Side-chain swaps in an antibody Fv designed against Imm1

The target was immunity protein Imm1: MTFRSKETLDAWIEEFQQFGYPLVVKVIPQDGSLGRDTGLVGITMMNAQTVTYIEPDVPGGNTWRITFESRDTDLRLGAGGALALSTELAMVSALCAFLETKSHAFVGEDPADADELRPD

The starting design, with each chain numbered sequentially, was: VH: DVQLQESGPGLVKPSQSLSLTCTVTGYSIIDYFPWNWIRQFPGNELEWMGYISFDGITRYNPSLKSRISITRDTSKNQFFLQLNPVTTEDTATYYCARALLRYKVIDYWGQGTLVTVSA VL: DIKMTQSPSLMSASPGEKVTMTCSASSSASKKYWYQQKPRSSPKPWIYLTSNLVSGVPARFSGSGSGTSYSLTISSMEAEDAATYYCQQYSGSSYTFGAGTKLEIK

This is the structural model for those sequences.
Amino acid sequence: MTFRSKETLDAWIEEFQQFGYPLVVKVIPQDGSLGRDTGLVGITMMNAQTVTYIEPDVPGGNTWRITFESRDTDLRLGAGGALALSTELAMVSALCAFLETKSHAFVGEDPADADELRPD
Amino acid sequence: DVQLQESGPGLVKPSQSLSLTCTVTGYSIIDYFPWNWIRQFPGNELEWMGYISFDGITRYNPSLKSRISITRDTSKNQFFLQLNPVTTEDTATYYCARALLRYKVIDYWGQGTLVTVSA
Amino acid sequence: DIKMTQSPSLMSASPGEKVTMTCSASSSASKKYWYQQKPRSSPKPWIYLTSNLVSGVPARFSGSGSGTSYSLTISSMEAEDAATYYCQQYSGSSYTFGAGTKLEIK
Repeated sequence: MTFRSKETLDAWIEEFQQFGYPLVVKVIPQDGSLGRDTGLVGITMMNAQTVTYIEPDVPGGNTWRITFESRDTDLRLGAGGALALSTELAMVSALCAFLETKSHAFVGEDPADADELRPD
Repeated sequence: DVQLQESGPGLVKPSQSLSLTCTVTGYSIIDYFPWNWIRQFPGNELEWMGYISFDGITRYNPSLKSRISITRDTSKNQFFLQLNPVTTEDTATYYCARALLRYKVIDYWGQGTLVTVSA
Repeated sequence: DIKMTQSPSLMSASPGEKVTMTCSASSSASKKYWYQQKPRSSPKPWIYLTSNLVSGVPARFSGSGSGTSYSLTISSMEAEDAATYYCQQYSGSSYTFGAGTKLEIK
């Protein structure tokens, strides 16, 4: 299982952001009370108001998947809003592909050294 | 450590509003996880009431949807429950709790606060 | 509406006995969990995603499931295991709890 620290994911996100995409992105570690795990990448969707994040398809895997969580209410957009959402989705797709590319090239880290004290 | 602490009135009259505060320390509520309210009735049944996520997006138990509101004050690192109106059936211990996004487990729970709804 | 069925509601076991309690989820695709609660304490996560032990949970605990049915097993009961255990599912961005199994030491 390939381990990627928060520091590694932060560096990948910083590199991606140098491409100039105006996407609001944050690394969210998920290894608190459950033990060690790879973090996920949270996305603030400006045009969907839907909880959105990107995570490995399987723990430690090199394929990443985008989750758009279910909604309580309908999403209603005008034509301009739909166009803005389309542009935003293209950026999310680019980020997911970038994370996959970085993951395929990455050899992994030792979880015992990367975050020894665990976030509390 | 992430710690959650419930606070608010322990006694509320029927037909009035129940208001509770959860104060979170050791972690920021703006960046991370669904922040939940869960209650436990005197018969020990647990009921998930709803959450507010890092973007301010809320989800509610359908059984409470007409009566519940969950809000937050990110500057104080607090989130809030309002339940209006209440009946004696709303007497319970109220917990605030954090859930993980990836695994959906509810990992950190507050100590709970008893709210009695009585005339 | 669809409720989780958890059984038994109450059980006792002597030290060393194998303990099994069961729960039915609303669908096979639901994410499935167990929580432990002792008196005057809040619930604690115990088993997540059917079979994974939360850090610090003793190895004598295990979880398993197939389809909508899933169970918590203690291979050898210890006095400290006396508690109420709640199953819980996550589906449709909602959480639903079972009614609980109170486990007592004989």

All structures and all effects of swaps were computed predictions, not measurements.

The first variant, D to N at heavy position 55 and I to L at heavy 57, probably made no real difference to predicted affinity. Heavy N55 still only grazed target T44, and heavy L57 lay against target Q49, T50 and V51 as isoleucine had. The starting design remained the running best.

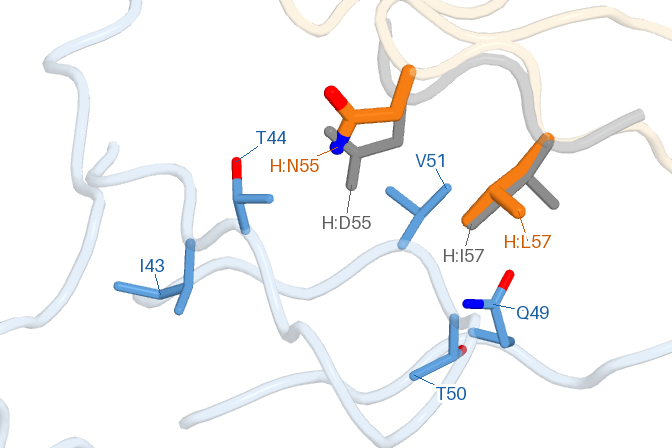
Heavy D55 to N and I57 to L near target T44 and Q49 to V51, with old side chains gray, new ones orange and target residues blue. In every panel, a dashed line is a polar contact in that particular model; the text goes by what most predictions agree on, which may be fewer bonds.

Swapping R to P at heavy 102, Y to T at light 90 and S to R at light 93 amounted to a predicted downgrade. Proline, which lacks both charge and a backbone NH, gave up salt bridges to target D37 and E55 and a backbone hydrogen bond to target Q30. Light R93 traded a hydrogen bond to target S70 for a salt bridge to D72, and light T90 lost a faint contact with target E69. The binder also shifted, perhaps because proline constrained the loop.

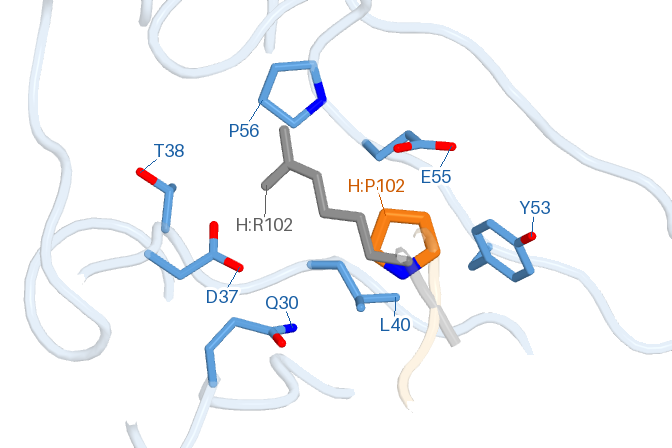
Heavy R102 to P near target Q30, D37 and E55.

With D to Y at heavy 55 and I to S at heavy 57 included, the binder was expected to track the running best closely. Heavy Y55 took over the packing of heavy I57 against target Q49, T50 and V51 and hydrogen-bonded to the target backbone at M45 and T50, suggesting that one swap compensated for the other.

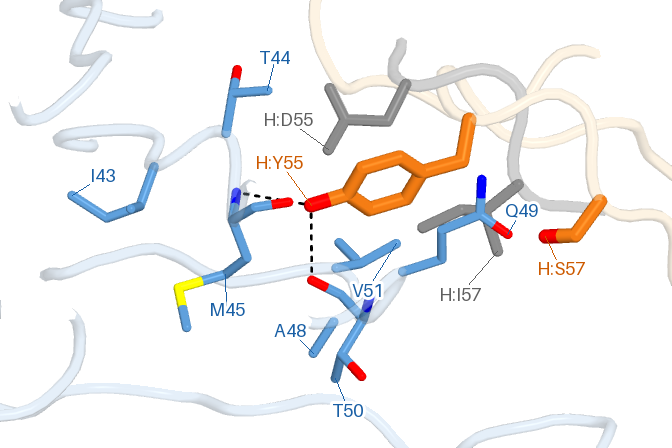
Heavy D55 to Y and I57 to S near target M45 and Q49 to V51.

Versus the running best, a variant with F to W at heavy 33, F to M at heavy 54 and R to E at heavy 59 was predicted to bind worse. Heavy W33 reached beyond target I28 to P29 and Q30, while heavy M54 stayed peripheral. Heavy E59 lost the hydrogen bond to target S70 and put a negative charge beside its former salt-bridge partner, target D72, a plausible source of the decline.

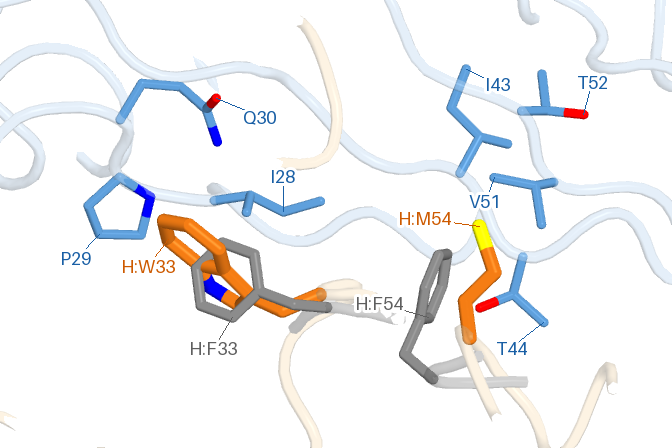
Heavy F33 to W and F54 to M near target I28, P29, Q30 and I43.

The change of Y to F at heavy 103, K to S at heavy 104 and Y to F at light 48 seemed to hurt predicted binding severely. It removed groups that had hydrogen-bonded to target D37 and Y53 and paired with target E69, while retaining the rings that had covered target L34. The binder could no longer be placed reliably, so blaming the polar losses was only an inference.

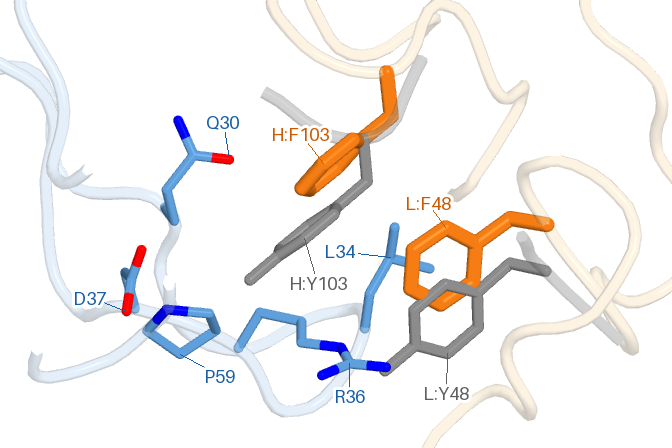
Heavy Y103 to F and light Y48 to F near target L34 and D37.

Swapping Y to K at heavy 51, R to A at heavy 102 and S to L at light 55 probably left modelled affinity unchanged. Heavy A102 kept only its packing against target L40, heavy K51 gained a salt bridge to target E69, and light L55 remained marginal. Either the arginine's salt bridges were dispensable or the new contacts offset their loss.

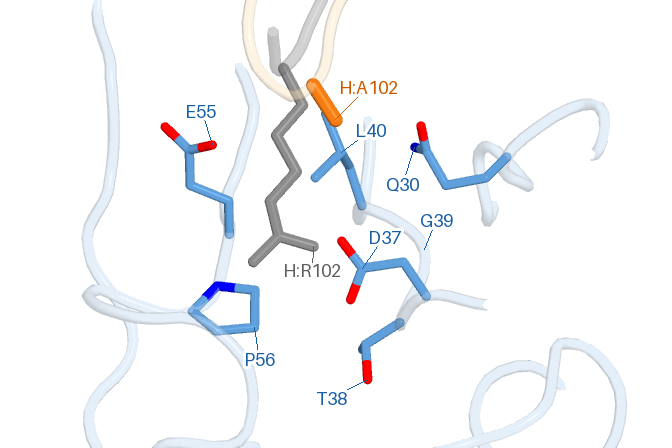
Heavy R102 to A near target D37, L40 and E55.

The pair L to S at heavy 101 and V to L at heavy 105 was a step down in computed binding. Heavy S101 still met target L40 but lost the packing against Y53 and the backbone hydrogen bond to Q30. Because heavy L105 preserved contact with target L34, the smaller, polar serine was the likelier cause.

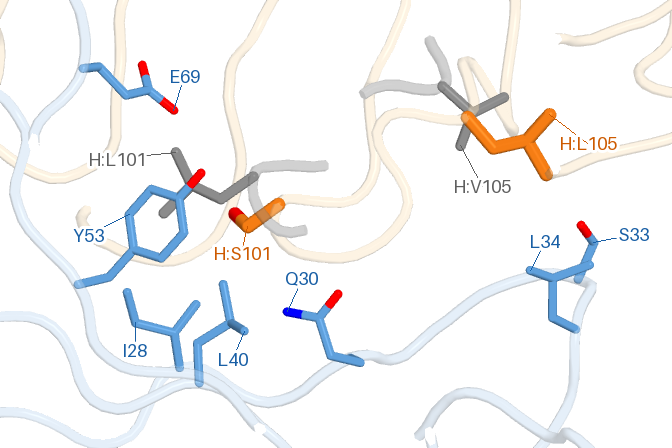
Heavy L101 to S and V105 to L near target L34, L40 and Y53.

Carrying R to K at heavy 59 and R to Q at heavy 102, the binder was predicted to stay about level with the running best. Lysine maintained the bonds to target S70 and D72. Glutamine held target Q30 and L40 without the salt bridges to D37 and E55, suggesting that charge at heavy 102 was optional.

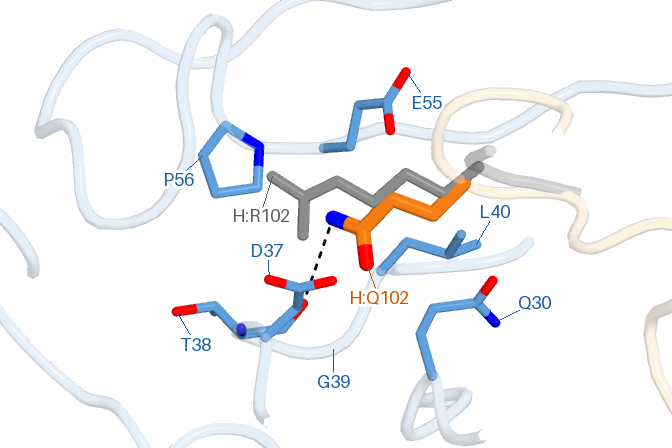
Heavy R102 to Q near target Q30, D37, L40 and E55.

Relative to the running best, Y to R at heavy 32 with L to E at heavy 101 gave far weaker predicted binding, and no dependable placement emerged. Arginine may have been repelled by target K26, against which the tyrosine had rested. Glutamate probably suited the largely nonpolar surface of target L40 and Y53 poorly.

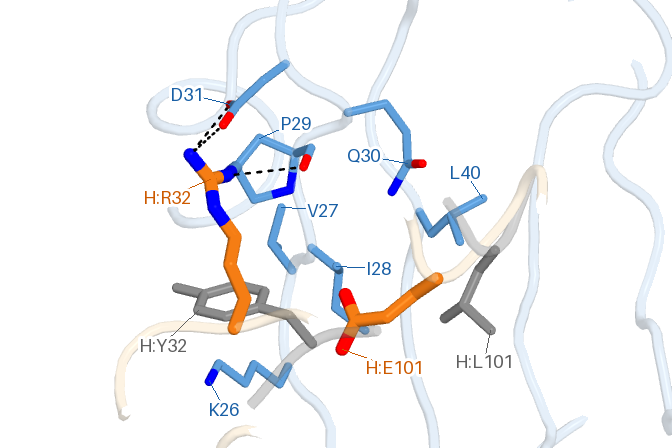
Heavy Y32 to R and L101 to E near target K26, I28 and L40.

The change of Y to M at heavy 51 and D to S at heavy 55 seemed to help predicted binding, and both swaps entered the running best. Heavy S55 packed against target T44, which aspartate had only brushed, while heavy M51 lost a slight contact with target E69. Neighbouring heavy F54 settled onto target I28 and G42. Since asparagine at heavy 55 had brought no gain, a closer fit seemed a better explanation than charge removal alone.

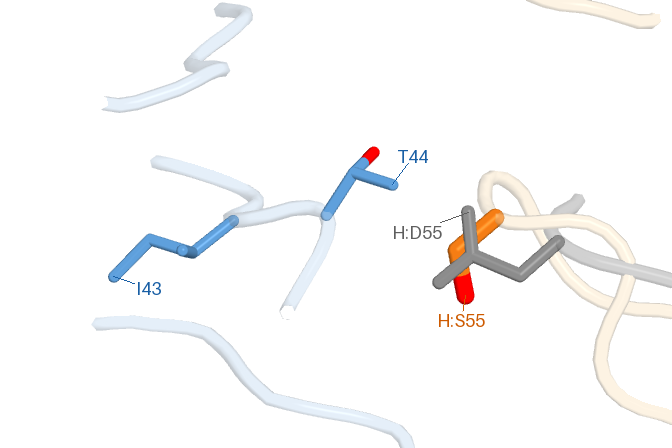
Heavy D55 to S near target I43 and T44.

Swapping F to L at heavy 33, L to D at heavy 101 and Y to N at heavy 108 most likely meant a large loss in predicted affinity. The original residues had contacted target I28, the L40 and Y53 patch and, faintly, S33, respectively. The new arrangement was too uncertain to interpret, although an acid at heavy 101 had again accompanied a steep decline.

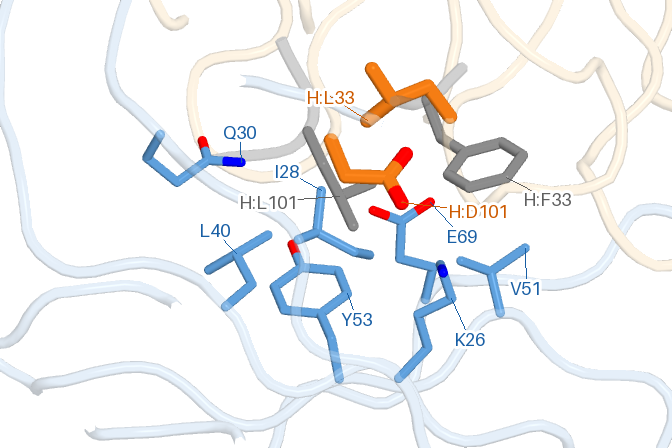
Heavy L101 to D and F33 to L near target I28, L40 and Y53.

Together, L to I at heavy 101 and N to K at light 52 were a predicted upgrade and were carried forward. Heavy I101 kept target L40 and Y53, added I28 and restored the backbone hydrogen bond to Q30, which the running best had lacked. Light 52 made no lasting target contact before or after, so isoleucine's branching may have improved the fit, though neither swap was tested alone.

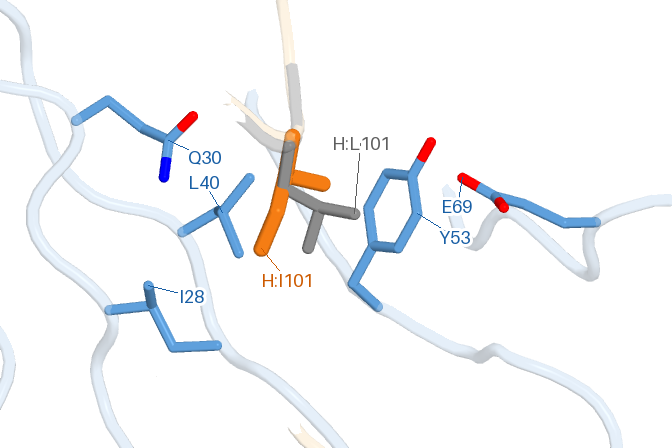
Heavy L101 to I near target I28, Q30, L40 and Y53.

With R to Y at heavy 59, I to Y at heavy 101 and D to N at heavy 107 in place, the binder was expected to roughly match the running best, which was retained. Heavy Y59 kept the hydrogen bond to the target S70 backbone and leaned on V51 instead of R71 and D72. Heavy Y101 covered the same patch as isoleucine without the bond to target Q30, and heavy N107 still hydrogen-bonded to target S33.

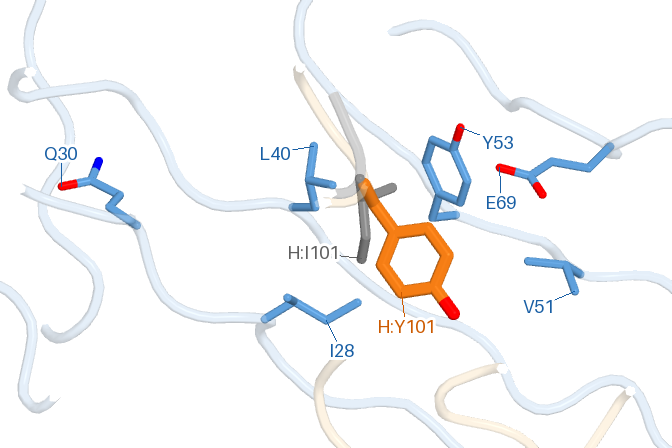
Heavy I101 to Y near target I28, L40 and Y53.

Compared with the running best, a variant with I to E at heavy 29, M back to Y at heavy 51 and S to G at light 93 was predicted to bind better, and replaced it. Heavy E29 stayed clear of the target, heavy Y51 again skimmed target E69, and light G93 lost the hydrogen bond to target S70. Heavy I101 also lost its bond to target Q30. These contacts did not explain the gain.

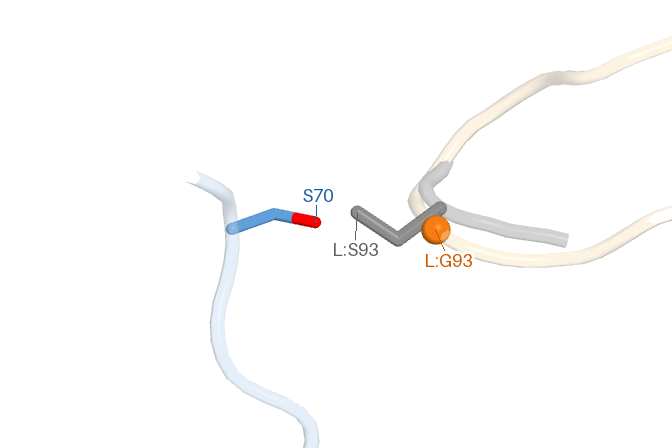
Light S93 to G near target S70.

The change of V to S at heavy 105 and Y to W at light 48 seemed to do little to predicted binding and was not kept. The larger ring of light W48 covered target S33 as well as L34. Possibly offsetting this, heavy S105 and L100 lost contact with target L34, and heavy D107 lost its hydrogen bond to target S33.

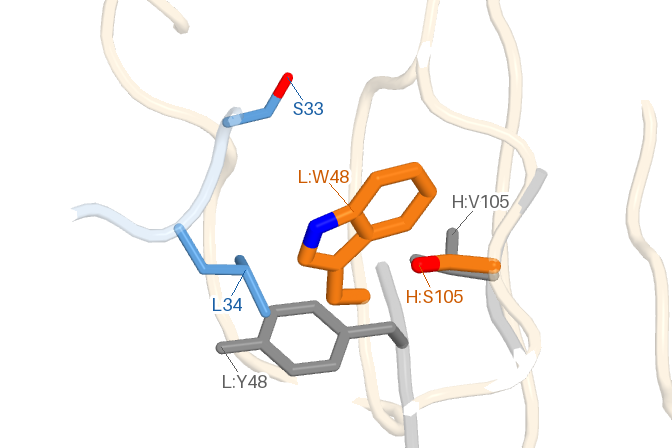
Light Y48 to W and heavy V105 to S near target S33 and L34.

Swapping Y to L at heavy 32 and S to T at heavy 53 probably had no real effect on computed affinity. Leucine gave up target V27 but retained K26 and I28, suggesting that this surface did not require an aromatic ring. Threonine, like serine, only grazed target V51.

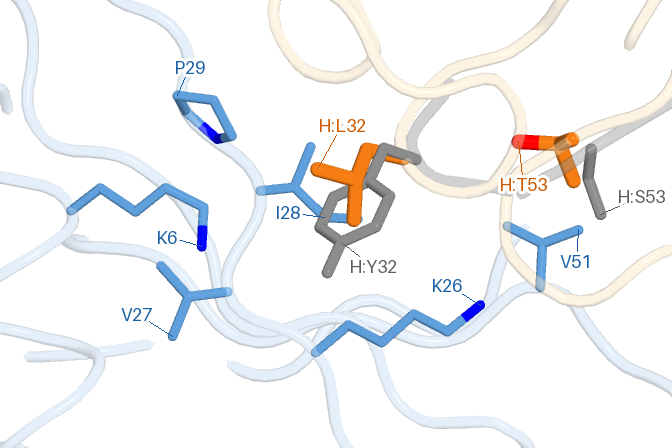
Heavy Y32 to L and S53 to T near target K26 to I28 and V51.

The combination of F to I at heavy 54, R to Y at heavy 102 and Y to F at heavy 108 was a major predicted downgrade. Heavy I54 lost the ring's broad packing across target I28, G42, I43 and V51. Heavy Y102 merely lay against target E55, without arginine's polar bonds, and heavy F108 had looser contact with target S33. Any of these losses could have contributed.

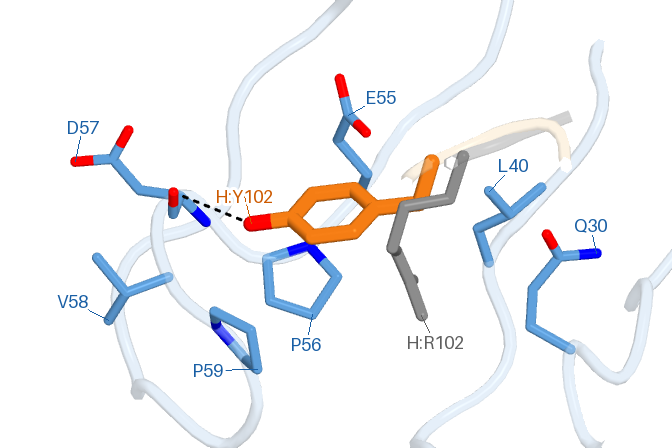
Heavy R102 to Y near target Q30, L40 and E55.

The best design overall carried I to E at heavy 29, D to S at heavy 55, L to I at heavy 101, N to K at light 52 and S to G at light 93. Its interface was modelled with confidence, and it was predicted to bind far better than the start.

Its sequence was: VH: DVQLQESGPGLVKPSQSLSLTCTVTGYSEIDYFPWNWIRQFPGNELEWMGYISFSGITRYNPSLKSRISITRDTSKNQFFLQLNPVTTEDTATYYCARALIRYKVIDYWGQGTLVTVSA VL: DIKMTQSPSLMSASPGEKVTMTCSASSSASKKYWYQQKPRSSPKPWIYLTSKLVSGVPARFSGSGSGTSYSLTISSMEAEDAATYYCQQYSGGSYTFGAGTKLEIK

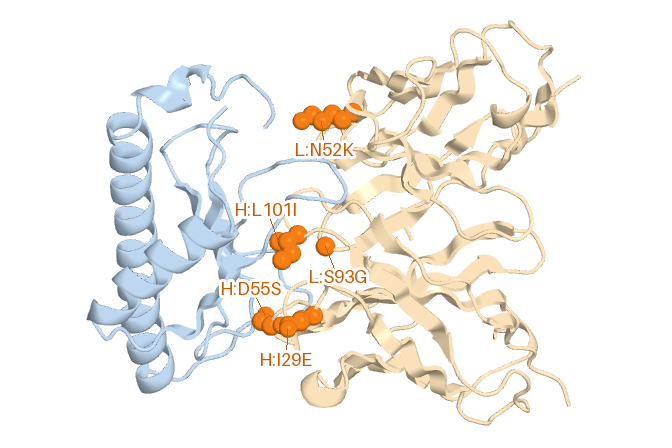
The final complex, with the target pale blue, the binder pale orange and side chains that differ from the start as orange spheres.

The predictions favored hydrophobic cover of the target's strands: isoleucine or another sizeable, largely nonpolar residue at heavy 101 against target I28, L40 and Y53, phenylalanine at heavy 54 beside a small serine at 55, and tyrosine or leucine at heavy 32. Target Q49 to V51 could be covered from heavy 57 or 55, and target L34 was covered by heavy L100, heavy Y103 and an aromatic ring at light 48. Among polar contacts, the predictions favored keeping heavy Y103 and K104 opposite target D37 and E69, and a hydrogen-bond donor at heavy 59 for target S70. Heavy 102 accommodated arginine, glutamine or alanine.

The predictions disfavored serine or an acid at heavy 101, proline or tyrosine at heavy 102, and like charges facing target D72 or K26. Each of these appeared only alongside other swaps, so its individual cost remained an inference.